The target is a VIT domain-containing protein from the Microgenomates group, or possibly one domain of it. The site spans strands and neighbouring loops, and mixes hydrophobic side chains with glutamines and charged residues.

Target sequence: MFIKQAVRQEIEVAGDGTITKTVTIDYRNPAPPSNCNLEAGELCLNGLYRDWVRLYVPQGSELIEATGAEIETKVYEDLGKTVFETFYGDQAPLRPEGTKQLTFKYKLPFKLEKGNDYQLLIQKQPGTYNPEYEVILNGQQEIFELTADRQLQLSR

The binder is a nanobody (VHH) that starts as: QVQLVESGGRLVQTGGSLRLSCAASGDTFSINTMGWFRQAPGKEREFVAAINWITRAKYYADSVAGRFTISRDNAKNTVALQMNSLKPEDTAIYYCAATNLVDDPVDMDYWGQGTQVTVSS

Backbone model:
Amino acid sequence: MFIKQAVRQEIEVAGDGTITKTVTIDYRNPAPPSNCNLEAGELCLNGLYRDWVRLYVPQGSELIEATGAEIETKVYEDLGKTVFETFYGDQAPLRPEGTKQLTFKYKLPFKLEKGNDYQLLIQKQPGTYNPEYEVILNGQQEIFELTADRQLQLSR
Amino acid sequence: QVQLVESGGRLVQTGGSLRLSCAASGDTFSINTMGWFRQAPGKEREFVAAINWITRAKYYADSVAGRFTISRDNAKNTVALQMNSLKPEDTAIYYCAATNLVDDPVDMDYWGQGTQVTVSS
Repeated sequence: MFIKQAVRQEIEVAGDGTITKTVTIDYRNPAPPSNCNLEAGELCLNGLYRDWVRLYVPQGSELIEATGAEIETKVYEDLGKTVFETFYGDQAPLRPEGTKQLTFKYKLPFKLEKGNDYQLLIQKQPGTYNPEYEVILNGQQEIFELTADRQLQLSR
Repeated sequence: QVQLVESGGRLVQTGGSLRLSCAASGDTFSINTMGWFRQAPGKEREFVAAINWITRAKYYADSVAGRFTISRDNAKNTVALQMNSLKPEDTAIYYCAATNLVDDPVDMDYWGQGTQVTVSS
């Protein structure tokens, strides 16, 4: 799969401990357009890309807003997590050299006690490119390439 | 294998206080988070509170924030839930729970058998 990803998490912890996250996923198809003739029956391998997107979040998280998807985001429970599921590329597929952005904003089902640091575990999915990852907590930024699972402890 | 044993559940009056305790035994080195859930009759089990074993960060459900306090006794692999200003809607079976996850206090791997808390008017 040639699709490159960049992920941005913005985390806001309110004074009362309420945690709101905005996850943005940028998809890039870096492949050049195919140099092939479909009408002559050639196989065109550098084509349009379509995929399901599933974001696994703590069970009980409440979706506030989702943008960039072609269908309404489904919310369901799986494996002790809440899942935000959508699809892109059916009506506007990700073309060679094209880009697509999906955004999910949601509230976590728990509050953080005052004076505590927010703890974040970012799990790398097997078989993916190493995405560029950006985490922002109340305006403080960290950027890295996600080559393995990563645990961050973020001050408020 | 981790075993969790709760204690302290009983009948209390509205406005009263109660302290629950949970002792962990077995392979406790794999535990990174411990906490409490509850299940009232006819309702789904819901998150109450959790504490991270390493950072000591504490998390609470909206319905109990400010009334309940979770704490850890480092010497005994024990977590406690101090419940103040109890209301009839706090009546439930309270379950101790634990996980090796550090950032998801609502996704638990191990569960106790539960202890009944009843809050009378």

Numbering runs sequentially along each chain and follows no antibody scheme. All structures and outcomes here come from computation rather than measurement. Each round edits the baseline, the best design so far.

## Round 1: Y59F+D104E

In the binder's CDR2, Y59 rests against target F110 and L112, while D104 in CDR3 touches target P58 and forms a salt bridge with K81. Grafting Y59F+D104E onto the baseline loosens its predicted grip. The variant cannot be placed reliably, and either the lost hydroxyl or the longer acid could be responsible.

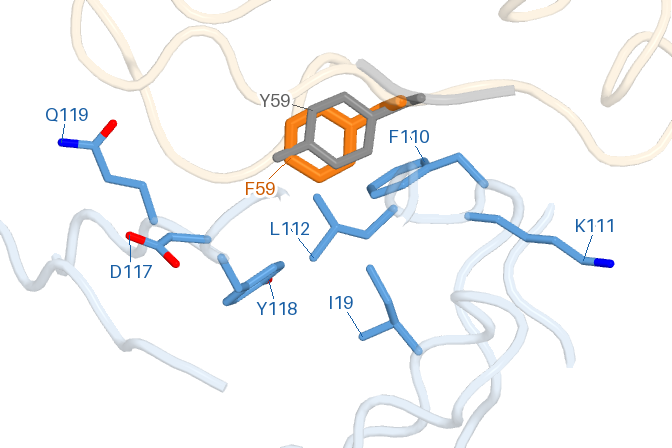
Y59F near target F110, L112 and Y118, with the old side chain gray, the new one orange and target residues blue. Only one of the repeated predictions is pictured each time, with dashes for its possible hydrogen bonds; the text follows the consensus of the predictions, so the two can differ.

## Round 2: D103V

Binder D103, in CDR3, lies against target L120 and L121 and hydrogen-bonds to the L121 backbone. If D103V is applied, binding is expected to go down. No dependable complex emerges. Valine cannot make that hydrogen bond, which probably matters more than matching the hydrophobic leucines.

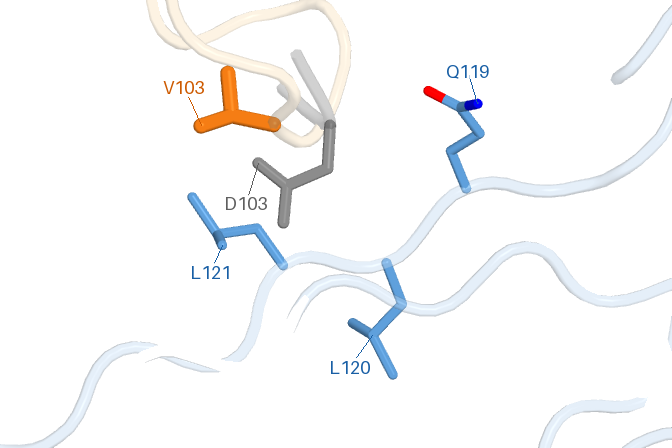
D103V beside target Q119, L120 and L121.

## Round 3: T55K+T99S+V102I

Binder T55 in CDR2 touches target Q153. In CDR3, T99 has no steady partner and V102 meets target Q119 and Q151. With T55K+T99S+V102I, the binder is predicted to grip worse. Its placement is uncertain, so contacts cannot explain the loss.

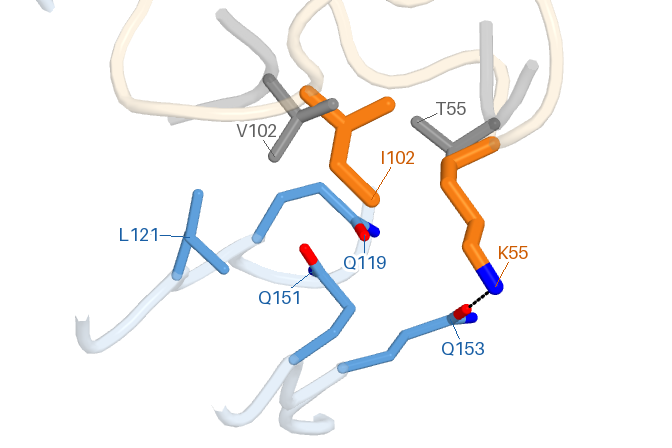
V102I and T55K with target Q119, Q151 and Q153.

## Round 4: T55S+Y59W+V102M

Binder T55 contacts target Q153, Y59 contacts target F110 and L112, and V102 contacts target Q119 and Q151. Adding T55S+Y59W+V102M to the baseline weakens its modelled hold. No clear binding mode remains. Tryptophan may be too bulky here, but its effect is not isolated.

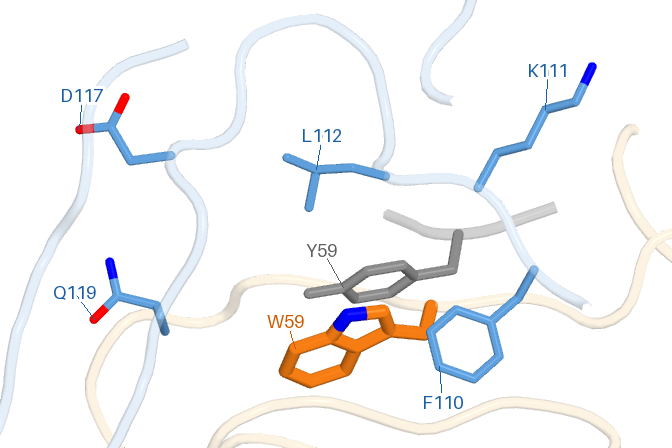
Y59W among target F110, L112 and Q119.

## Round 5: T55G+Y59V+D104R

These edits shrink binder T55, next to target Q153, and Y59, next to target F110 and L112, and reverse the charge of D104, which pairs with target K81. If they are applied, predicted binding falls. The new contacts are unresolved, though repulsion between arginine and lysine and the loss of aromatic packing are both plausible causes.

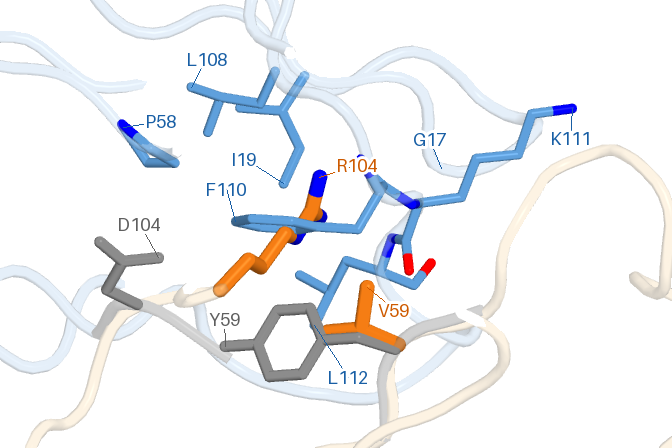
Y59V and D104R laid onto the baseline's pose, with target P58, F110 and L112.

## Round 6: T55A+Y59F

Binder T55, against target Q153, and Y59, against target F110 and L112, each lose a hydroxyl. With T55A+Y59F, the computed grip is about the same, and the baseline stays.

A55 touches target Q119, F59 keeps both hydrophobic partners, and binder Y60 gains a hydrogen bond to target E113. The ring alone seems sufficient here, making D104E the likelier cause of the loss in round 1.

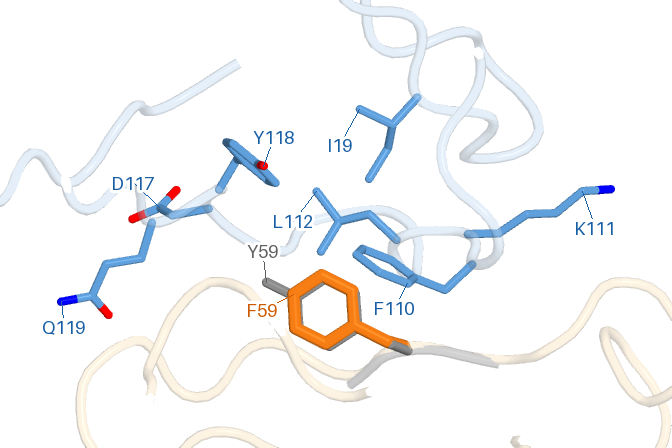
Y59F with target I19, F110, L112 and Y118.

## Round 7: T55H+A57N+V106Y

Binder T55 and A57, in CDR2, touch target Q153 and N116 respectively, while V106 in CDR3 sits against target P58, Q59 and F110. Grafting T55H+A57N+V106Y onto the baseline loosens its predicted grip. The variant finds no convincing position. Tyrosine may overfill the space valine occupies, although the other edits could contribute.

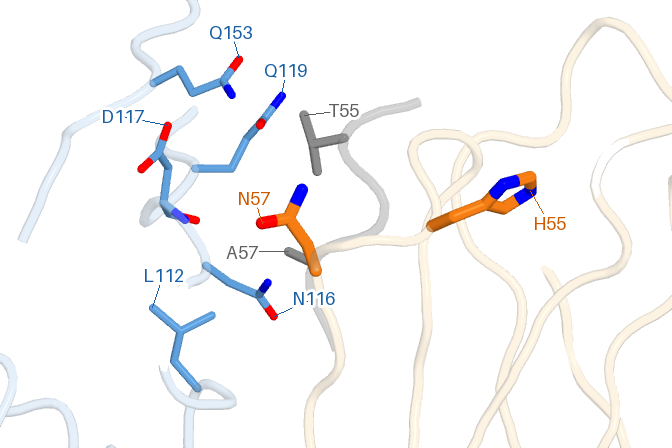
A57N and T55H laid onto the baseline's pose, near target N116, Q119 and Q153.

## Round 8: W53L+T55K+D107N

Binder W53 in CDR2 has no steady contact, T55 touches target Q153, and D107 in CDR3 forms a salt bridge with target K81. If W53L+T55K+D107N is applied, binding is predicted to go up, and all three edits enter the baseline.

K55 lies along target Q119 and Q153 and hydrogen-bonds to the latter. L53 still has no steady partner, N107 only grazes target L79, G80 and K81, and binder A57 eases off target N116. Lysine's reach to the glutamines may help, but T55K also appears in the weaker round 3 variant, and no single edit can be credited.

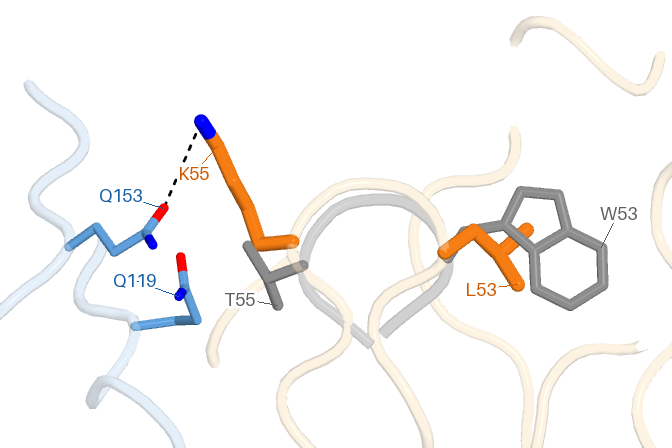
T55K and W53L with target Q119 and Q153.

## Round 9: K55Y

Binder K55 contacts target Q119 and Q153, with a hydrogen bond to Q153. With K55Y, the binder is expected to grip about as well, so lysine stays. Tyrosine covers both glutamines without the hydrogen bond, and binder V102 loses contact with target Q151. Neither that bond nor the positive charge appears essential.

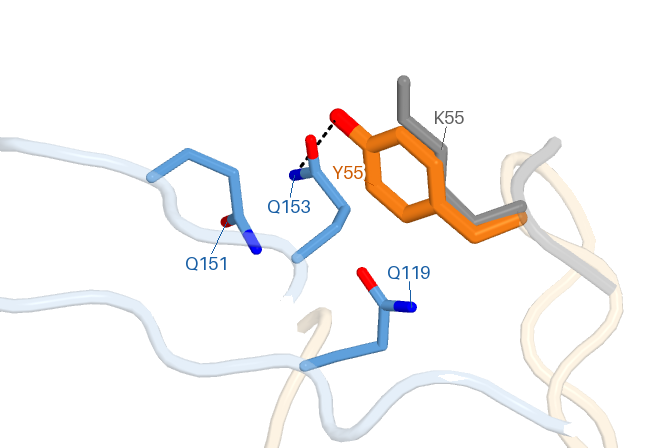
K55Y beside target Q119, Q151 and Q153.

## Round 10: N107E

Binder N107 lightly brushes target L79, G80 and K81. Introducing N107E greatly weakens the predicted hold, and no reliable complex remains. Because aspartate is accommodated here in the starting design, negative charge alone is an unlikely explanation. Glutamate's extra length may fit poorly against this part of the target.

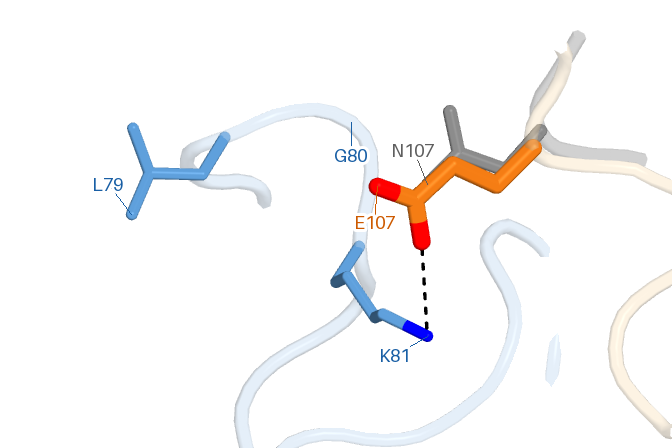
N107E beside target L79, G80 and K81.

## Round 11: K55R+A57S+D103S

Binder K55 hydrogen-bonds to target Q153, A57 skims target L112, N116, D117 and Q119, and D103 bonds to the backbone of target L121. If K55R+A57S+D103S is applied, modelled binding drops sharply. The variant's orientation is unresolved. Round 2 makes the loss of D103 a reasonable suspect, since serine is shorter and uncharged.

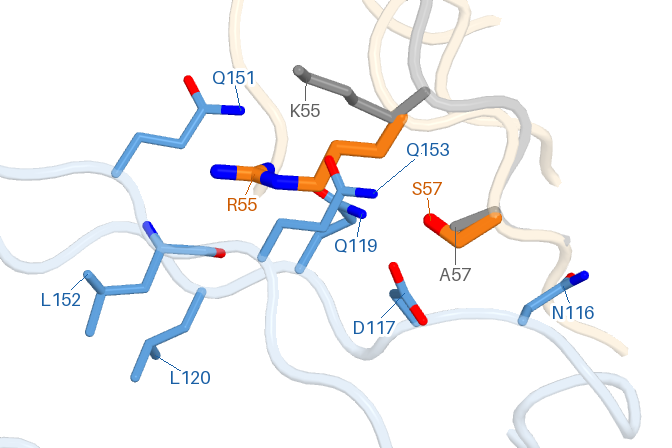
K55R and A57S laid onto the baseline's pose, near target D117, Q119 and Q153.

## Round 12: A57S

Binder A57, in marginal contact with target L112, N116, D117 and Q119, now changes alone. With A57S, the binder is predicted to grip better, and the edit is carried forward.

S57 hydrogen-bonds to target Q119 and to the backbone of target D117. The hydroxyl apparently reaches nearby polar groups while adding little bulk. The loss in round 11 therefore probably comes from D103S, K55R or both.

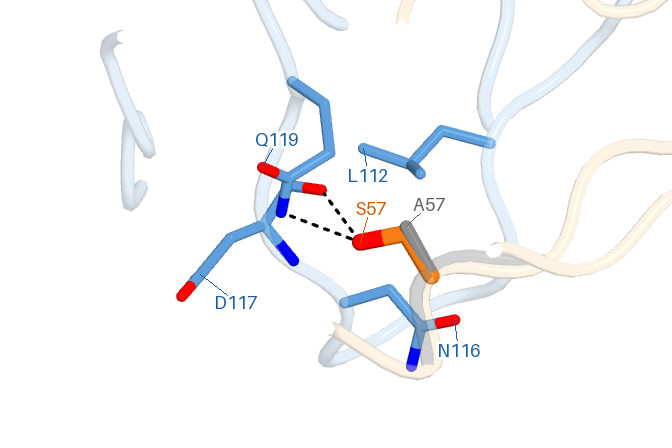
A57S among target L112, N116, D117 and Q119.

## Round 13: D103S+D104N

Binder D103 holds the backbone of target L121, and D104 pairs with target K81. Grafting D103S+D104N onto the baseline severely loosens its computed grip. No trustworthy arrangement is found. Neutral polar groups seem unable to replace this acidic pair, though the two effects cannot be separated.

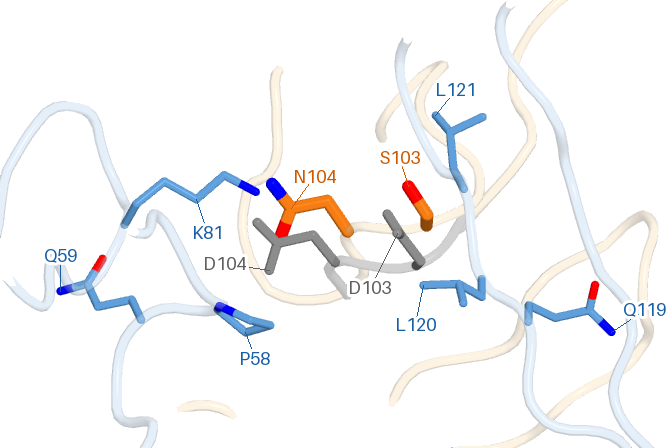
D103S and D104N laid onto the baseline's pose, with target P58, K81, L120 and L121.

## Round 14: N52L+L101S+V102I

Binder N52 in CDR2 just reaches target Q119. In CDR3, L101 has no lasting contact and V102 touches target Q151. If N52L+L101S+V102I is applied, binding is expected to rise, and this variant becomes the baseline.

L52 settles against target Q119, I102 keeps target Q151, and binder Y59 gains contact with target Y118, while S101 has no steady partner. Fuller nonpolar packing against the glutamines may explain the gain. However, V102I is also part of the round 3 loss, so the credit belongs to the combination.

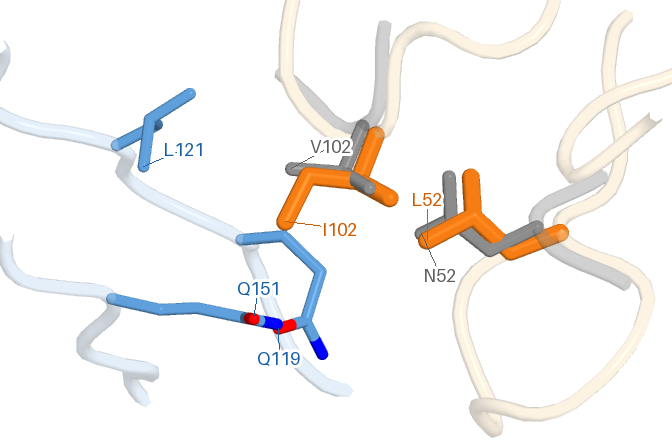
V102I and N52L with target Q119, L121 and Q151.

## Round 15: L52D+D104K+V106F

Binder L52 rests on target Q119, D104 touches target P58 and pairs with K81, and V106 fits against target P58, Q59 and F110. With L52D+D104K+V106F, the predicted grip is far worse. The new interface is undefined, but a positive charge facing target K81 and a bulky ring at binder position 106 echo rounds 5 and 7. Lost leucine packing could add to the cost.

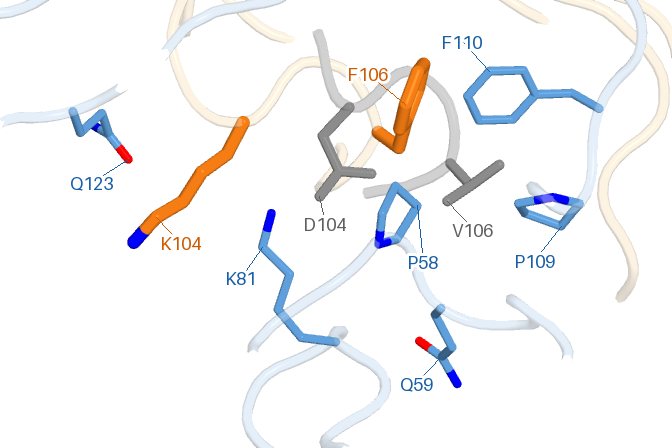
V106F and D104K laid onto the baseline's pose, near target P58, Q59, K81 and F110.

## Round 16: R56V+T99S

Binder R56 in CDR2 shares a backbone-to-backbone hydrogen bond with target D117, while T99 has no steady contact. Adding R56V+T99S to the baseline improves its modelled grip, and both edits are kept.

V56 only grazes target N116, and S99 gains no partner. Binder K55 trades packing on target Q119 for Q153, binder D103 picks up Q119, and binder K58 loses a salt bridge with target E113. These mixed changes do not clearly explain the gain.

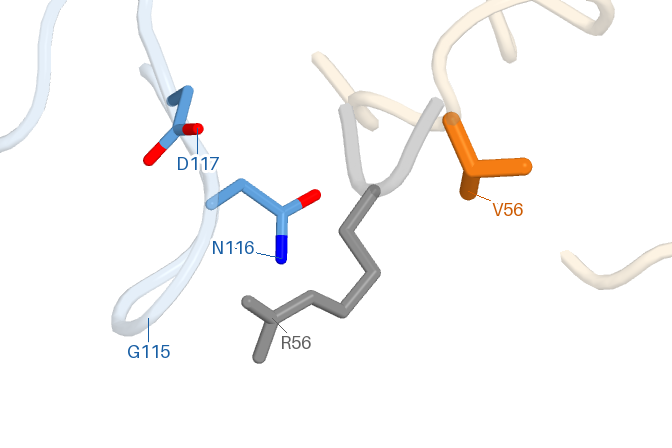
R56V near target G115, N116 and D117.

## The final design and what the target favours

The best design carries N52L+W53L+T55K+R56V+A57S+T99S+L101S+V102I+D107N, from rounds 8, 12, 14 and 16. It is predicted to bind far better than the start, with a confidently modelled interface.

Final sequence: QVQLVESGGRLVQTGGSLRLSCAASGDTFSINTMGWFRQAPGKEREFVAAILLIKVSKYYADSVAGRFTISRDNAKNTVALQMNSLKPEDTAIYYCAASNSIDDPVNMDYWGQGTQVTVSS

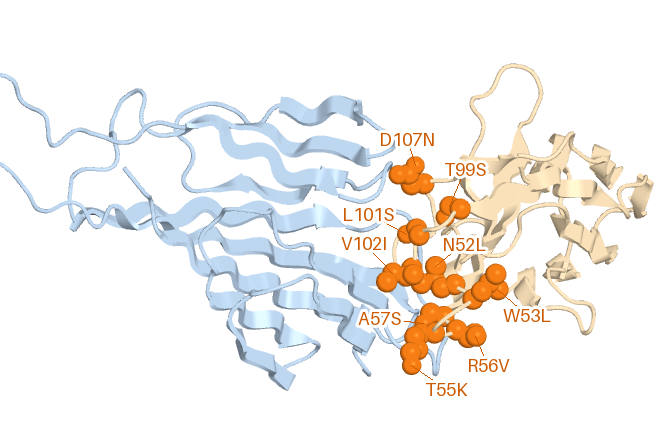
The final complex, with the target pale blue, the binder pale orange and side chains that differ from the start as orange spheres.

The predictions favour a hydrophobic centre in which binder F47, Y59, P105 and V106 gather around target F110, with tyrosine or phenylalanine at 59 and a compact valine at 106. Beside it, binder K58 and Y60 make backbone hydrogen bonds to target E113 and K111, and binder D62 pairs with target K107. Two CDR3 aspartates appear worth preserving: D103 for the backbone of target L121, and D104 for target K81.

Along the target's glutamines, the clearest predicted gain is a small hydrogen-bonding serine at binder position 57. Leucine at 52 and isoleucine at 102 are favoured as part of a combination, while position 55 accepts either lysine or tyrosine.

The predictions argue directly against valine at binder position 103 and glutamate at 107, where the best design has asparagine. Positive charge at 104 and aromatic bulk at 106 also look unfavourable, although that evidence comes only from combined edits.